Q: The target is a bacterial DUF3237 domain-containing protein. Where does the 71-residue minibinder meet it?

Target sequence: MKEVLTIRVAITDCLEVKGKSECARMILFDGTCDCEYFKGKVLPGGVDTQKDLAGKETMLSARYILEGQDSEGQNCRIFIENNGQVDKNGQISAIPHIITDSNALSFLENAELKSTVEGIEGGVLVHIFLMS

Starting binder: VDAELRELEALGIDPLANLVALFAFGLVSTERLEEYIRRNGVTPEQRARFDRAADGYPPNIRERIKRILRQ

Folding the sequences together gives this model.
């Protein structure tokens, strides 16, 4: 297991609609990434779409594109989609999916990935691990 | 729960600040944050730190967090 991406995320807005039986949130964010494999920033439009169902876990779906340079210095983009849920104990179960136009990062597209989230002052730190 | 908080402290991360950030991003439940506060309280230093940082959160999230911290 090796950490391949570390993304610093800052919340910029939270949009919420409360319905009769569920609540939806769109958490808007920006961010930066400065790690061995990639250096860049989150493009406008990063969002975590969350839904609460009465008596059920919160569903989450984060979608964002980063733009920057891969380890070979080539300009590239990385799309990340992280779908999952948060149970009543606060445990996050989510599996990231990556699409990229970088040859150097293409090994991430079909890789077994896992993500974790660490709270930090002013935001969160998203850790993405290559499992194999 | 207590083991996870001790690991955060060993990393130099304020456990309350960590939980508040995760709560703000929808990754920690209200119940988990309330349990931490019930067990540990909120020191004047932590409250002052949060008040200084609060402008970084959207207003509706900021108000939810403040309501929890007053309990």
């Amino acid at each position: 297991m090796k950490e391949v991406l570390t993304i610093r995320v800052a919340i910029t807005d939270c949009l919420e609609v409360k319905g009769k039986s569920e609540c939806a949130r769109m958490i808007l964010f920006d961010g930066t990434c400065d790690c061995e494999y990639f250096k860049g920033k989150v493009l406008p439009g990063g969002v975590d779409t969350q839904k609460d169902l009465a008596g059920k876990e919160t569903m989450l779906s984060a979608r964002y594109i980063l733009e920057g340079q891969d380890s070979e210095g080539q300009n590239c983009r990385i799309f990340i989609e992280n779908n999952g849920q948060v149970d009543k104990n606060g445990q996050i179960s989510a599996i990231p999916h990556i699409i990229t136009d970088s040859n150097a990062l293409s090994f991430l597209e079909n890789a077994e990935l896992k993500s974790t989230v660490e709270g930090i002052e002013g935001g969160v730190l998203v850790h993405i691990f290559l499992m194999s | 729960v207590d083991a996870e908080l001790r690991e955060l402290e060993a990393l130099g991360i304020d456990p309350l600040a960590n939980l508040v950030a995760l709560f703000a991003f929808g990754l920690v439940s209200t119940e988990r944050l309330e349990e931490y506060i019930r067990r540990n309280g909120v020191t004047p230093e932590q409250r002052a730190r949060f008040d200084r940082a609060a402008d970084g959160y959207p207003p509706n999230i900021r108000e939810r967090i403040k309501r929890i911290l007053r309990q």

A: At a site made mostly of strands. Every structure and outcome here comes from computation, not measurement. Binder helix 2 sets F25 among target V9, I11, I27, F29 and V124, while binder N18, A21 and L22 gather around target G119. Binder L27, in the following loop, covers target L60, I92 and V117.

Q: What happens with N18->E, L22->Y and L27->M?

A: The candidate underperforms in silico. It has no reliable pose, so its contacts are unknown. Binder N18's hydrogen bond to the target G119 backbone and the fit of both leucines may suffer, but the effects cannot be separated.

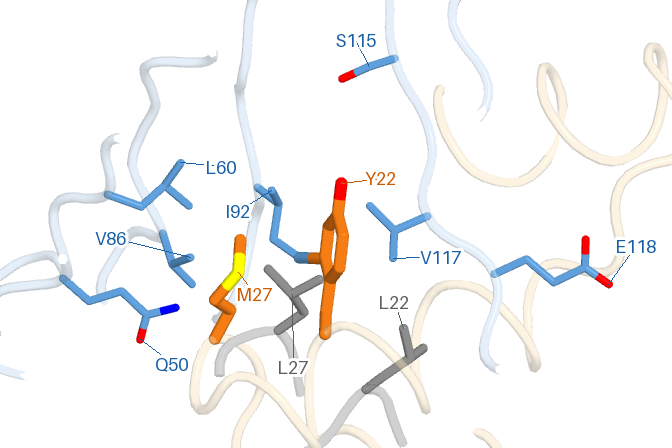
L27->M and L22->Y near target L60, I92 and V117, with old side chains gray, new ones orange and target residues blue. Dashes in these pictures mark polar contacts in a single prediction; some don't hold up in repeat predictions, and the text doesn't count them.

Q: And N18->L, A21->P and L22->I, all in helix 2?

A: These are predicted to be deleterious, and the binder's placement becomes uncertain. Leucine's side chain cannot hydrogen-bond to target G119, and proline tends to disrupt helices; either could contribute.

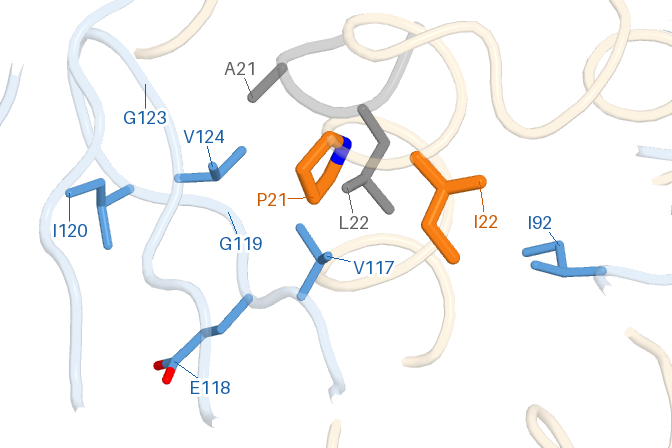
A21->P and L22->I near target V117 and G119.

Q: How about A21->Q, L27->A and R64->H?

A: This set also underperforms the start, with no dependable pose. Glutamine may crowd target G119, while alanine probably cannot span the hydrophobic patch that binder L27 covers.

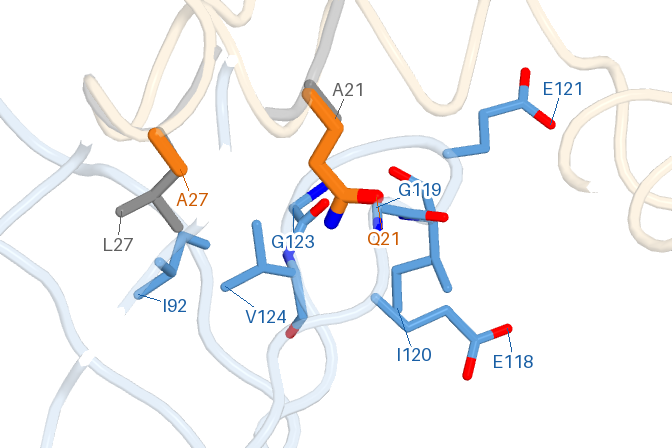
A21->Q and L27->A, overlaid on the earlier pose, near target I92 and G119.

Q: What about L22->V, G26->D and R32->S?

A: The prediction is deleterious, and the pose is unresolved. Binder G26 originally grazes target Q50 and T58, and binder R32 grazes target N89. Aspartate might strain the glycine's loop, or the shorter valine might miss target V117.

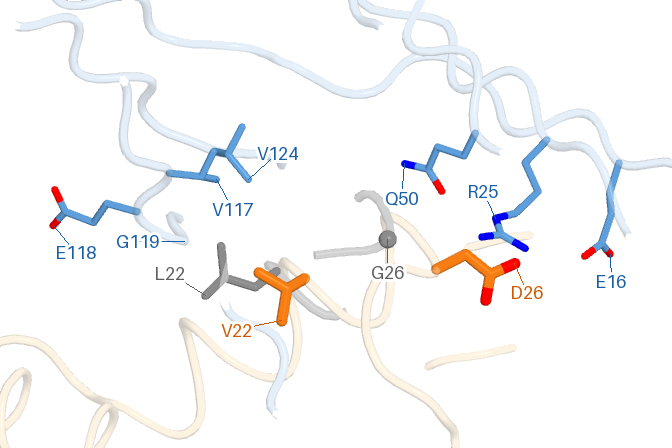
G26->D and L22->V near target R25, Q50 and V117.

Q: And R64->K alone, in helix 5?

A: It is predicted to be neutral. The charge is conserved and neither side chain holds a lasting target contact. The start remains the best design so far.

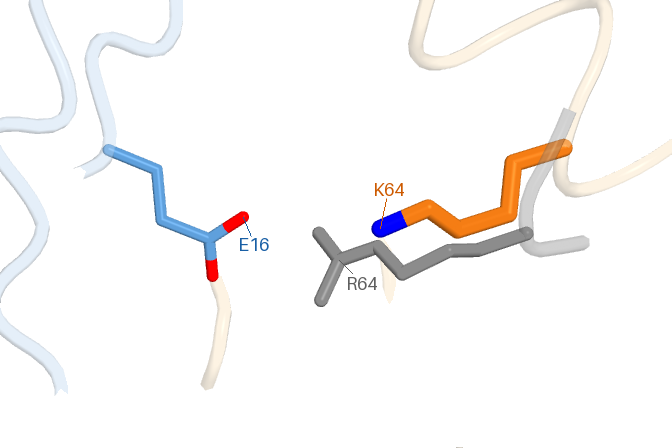
R64->K with target E16.

Q: What does G56->R do in helix 4?

A: It outperforms the start in silico and is carried forward. Glycine only brushes target I11, whereas arginine hydrogen-bonds to the backbone of target E121 and rests against G122. Binder R52 also gains a salt bridge with E121. A long, positive side chain seems to suit this acidic target loop.

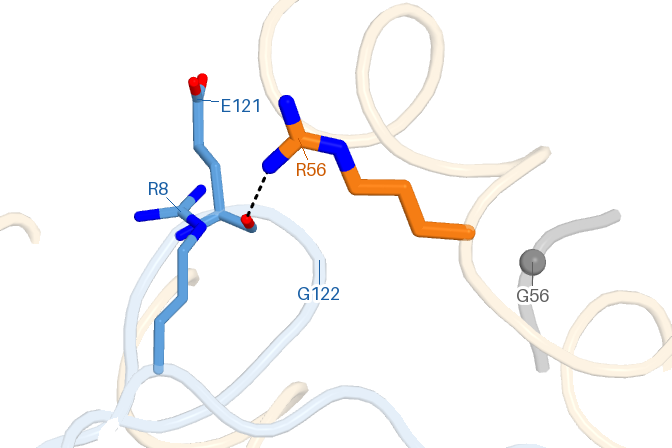
G56->R near target R8, E121 and G122.

Q: On that design, how do A21->D, L22->A and L27->F fare?

A: They are predicted to be strongly deleterious, leaving no trustworthy pose. Possible causes include a charge pressed against target G119, lost leucine contact there, and a ring too bulky for target L60 and I92.

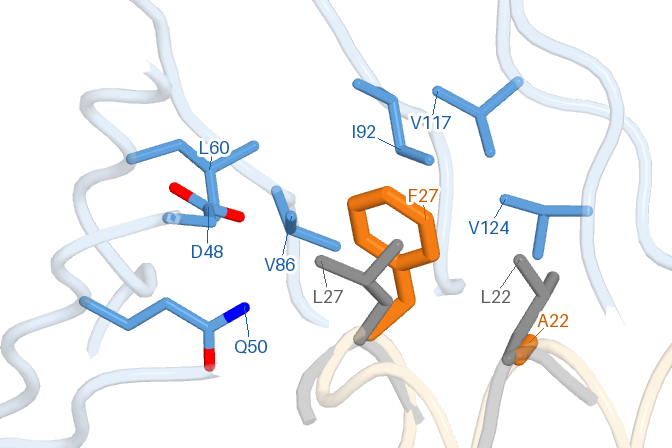
L27->F and L22->A, overlaid on the earlier pose, near target L60, I92 and V117.

Q: And A21->G by itself?

A: This replacement is predicted to be beneficial and joins the best design so far. Alanine presses on target G119; glycine only skims G119, I120, G123 and V124. Binder L22 now meets target V117, binder F25 meets target D48, and the binder G26 backbone hydrogen-bonds to target R25. Removing the methyl may let helix 2 settle closer, although some contacts with target E121 and G122 disappear, including binder R52's salt bridge.

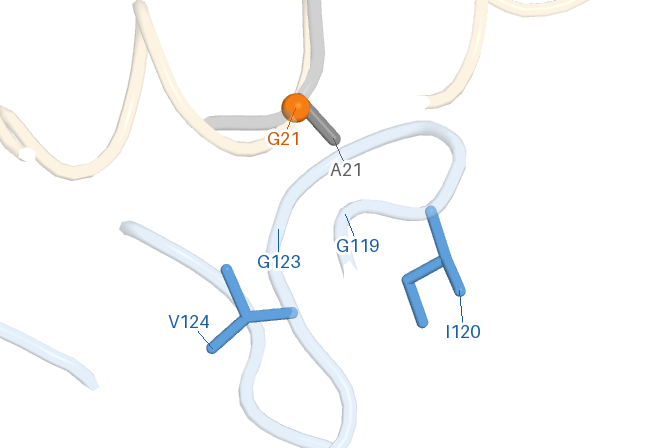
A21->G near target G119, I120, G123 and V124.

Q: What about N18->H?

A: It comes out neutral in silico and is not kept. Histidine preserves the hydrogen bond to the target G119 backbone, and its added contact with target E118 and G119 brings no evident gain.

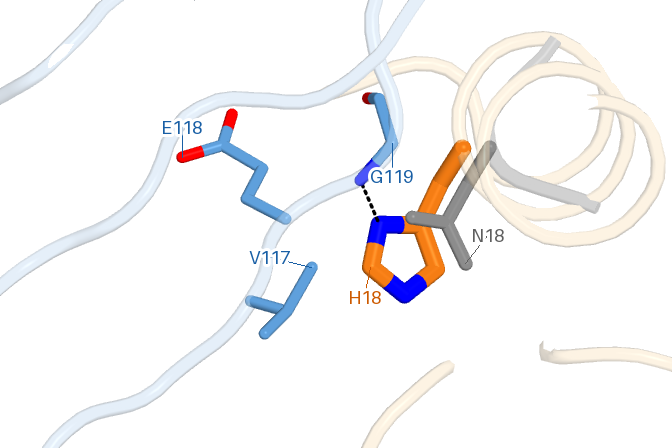
N18->H beside target V117, E118 and G119.

Q: How does F25->W fare?

A: It underperforms by a wide margin in silico. Tryptophan keeps the same pocket neighbours and the backbone hydrogen bond to target Q50, and even adds a hydrogen bond to target D48. Elsewhere, binder L27 loses target V117 and contacts around target E121 rearrange. The contacts hardly explain so large a drop; perhaps the bigger ring shifts the binder.

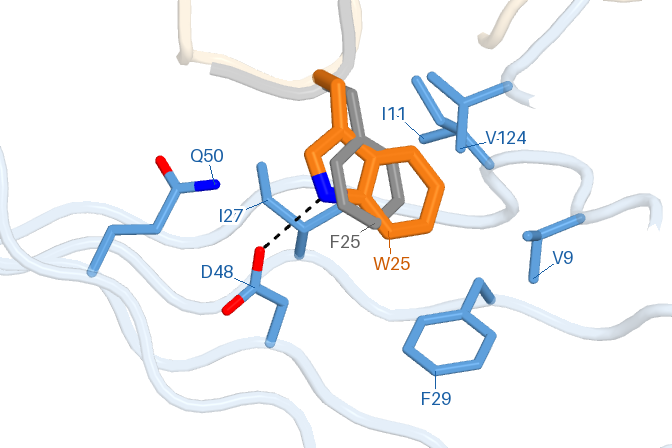
F25->W among target V9, I11, I27, F29, D48 and V124.

Q: And V20->F, G21->A and L27->H?

A: Together they are predicted to be strongly deleterious, with no reliable placement. Binder V20 has no regular target contact to lose. The restored methyl at 21 may hurt, as may a polar histidine where leucine covers target V86, I92 and V117.

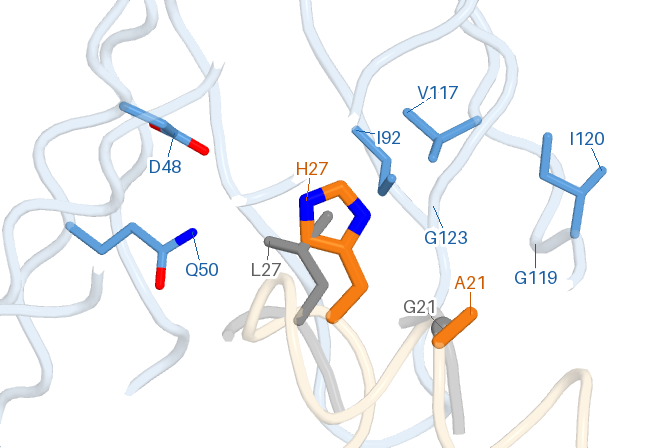
L27->H and G21->A near target I92, V117 and G119.

Q: What comes of L5->E, A17->I and N60->R?

A: This candidate outperforms in silico and becomes the best design so far. In helix 2, alanine just grazes target G119, while isoleucine lies against target I120. Binder I13 also gains contact with target E118, and binder R49 a salt bridge with target E121. Neither binder E5 in helix 1 nor R60 in helix 5 engages the target steadily, so the new hydrophobic contact is a plausible cause, though it is not isolated.

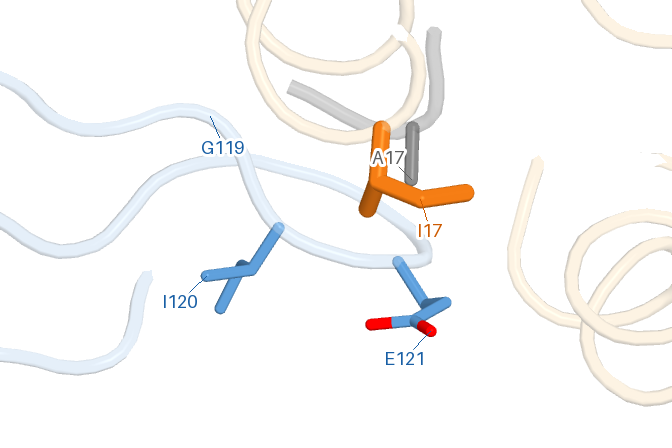
A17->I near target G119, I120 and E121.

Q: How about R49->D, R56->I and P58->R?

A: The predicted effect is strongly deleterious, and no clear pose emerges. Both helix 4 arginines originally contact target E121, which aspartate could repel. Replacing the loop proline may also disturb its fit against target I11, T12 and D13.

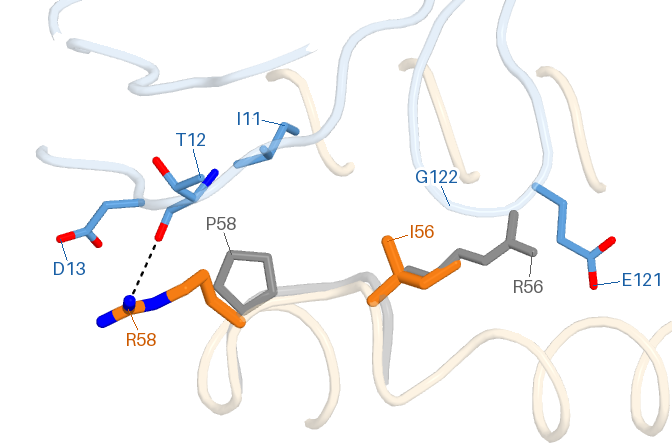
P58->R and R56->I near target I11, D13 and E121.

Q: And S29->P, in a loop?

A: The prediction is neutral, so serine stays. Neither residue consistently touches the target. Binder R32 gains a hydrogen bond to the target N89 backbone, while contacts with target L60, I92 and E121 thin out.

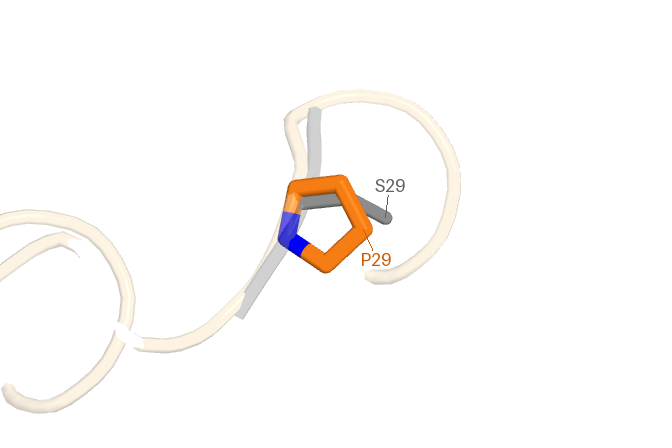
S29->P, with no target residue close enough to draw.

Q: What do I13->A, I17->A and G21->A do?

A: They underperform heavily in silico. Binder loop position 13 loses target E118, position 17 scarcely reaches target I120, and A21 again presses on target G119. Binder N18's hydrogen bond disappears, as do contacts from binder L22 to target I92 and binder F25 to target D48. This fits the methyl propping the helix away, but the shortened isoleucines may share the blame.

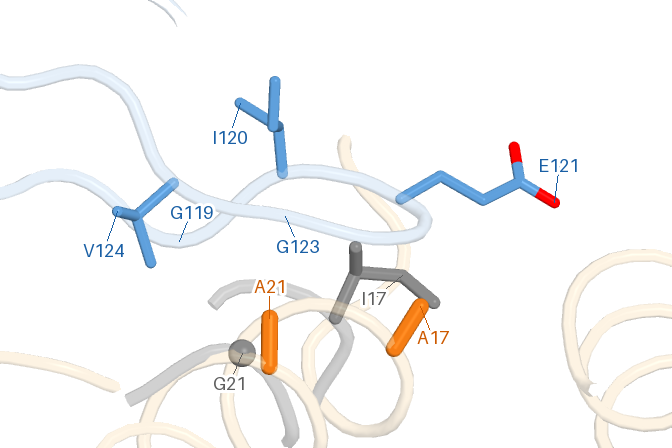
G21->A and I17->A near target G119 and I120.

Q: What about N18->H, V20->I and S29->P?

A: This combination is predicted to be neutral and is set aside. Histidine retains the hydrogen bond to target G119, and binder positions 20 and 29 remain uninvolved. Binder L22 and L27 shed some contacts without apparent net cost.

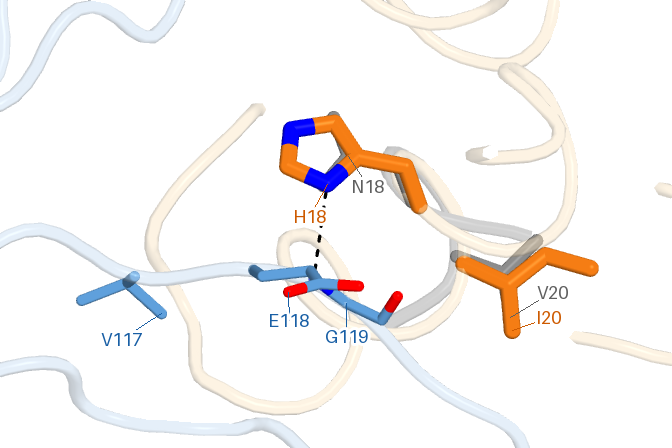
N18->H and V20->I with target V117, E118 and G119.

Q: And D2->S, N18->H and I37->V?

A: In silico it ties with the best design so far, which stays. Binder positions 2, in a loop, and 37, in helix 3, have no lasting target contact before or after. Histidine again bonds to target G119 and touches E118.

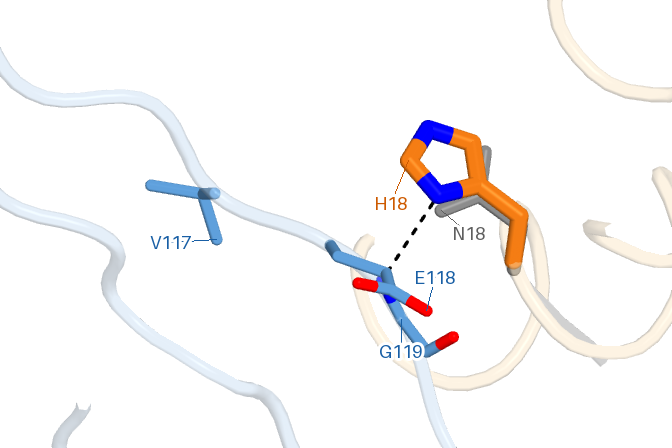
N18->H near target V117, E118 and G119.

Q: How do D2->S, N18->H and V20->I fare?

A: They are predicted to be neutral and are not adopted. Of the three, only histidine engages the target, keeping the G119 bond. Gains elsewhere, such as binder I61 against target I11, may offset losses such as binder L27 against target L60.

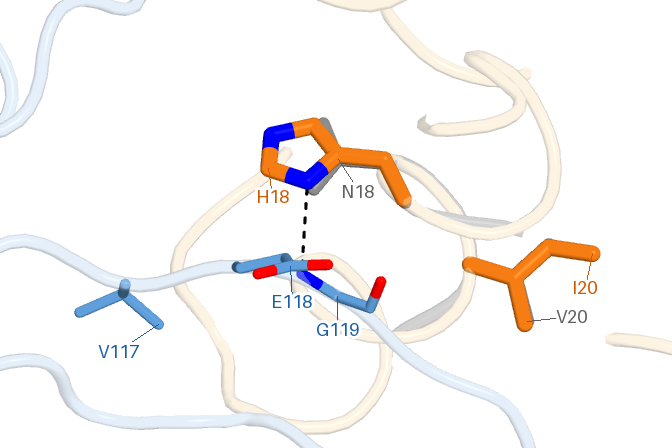
N18->H and V20->I beside target V117, E118 and G119.

Q: Which design is best overall?

A: The one carrying L5->E, A17->I, A21->G, G56->R and N60->R. It far outperforms the start in silico, with a confidently predicted interface.

Its sequence: VDAEERELEALGIDPLINLVGLFAFGLVSTERLEEYIRRNGVTPEQRARFDRAADRYPPRIRERIKRILRQ

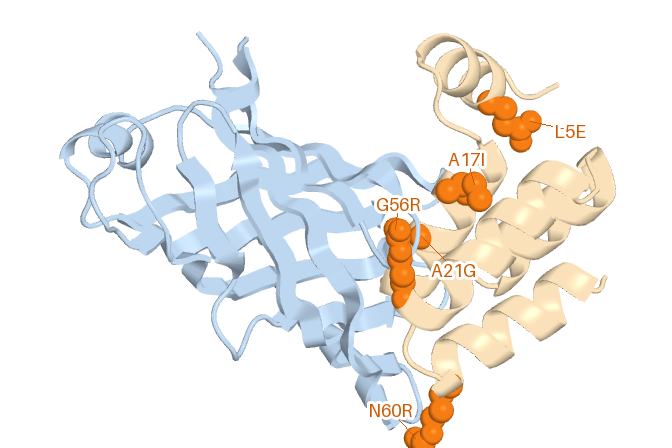
The final complex, target pale blue and binder pale orange, with side chains that differ from the start as orange spheres.

Q: What does this target want from a binder?

A: The predictions favor a close-fitting hydrophobic core: binder F25 in the pocket around target I11, F29 and V124, leucines at 22 and 27 over target I92 and V117, and isoleucine at 17 against target I120. Facing target G119, they favor glycine at binder position 21 and accept either asparagine or histidine as the hydrogen-bonding residue at 18.

At the rim, the favored design sets binder R49, R56 and Y57 against the target's E121 loop, and binder P58 and I61 along target I11 to C14. The predictions argue against tryptophan at binder position 25 and even a methyl at 21. Less certainly, since those replacements come only in groups, they disfavor changing the leucines at 22 and 27 or giving up the rim's arginines and proline.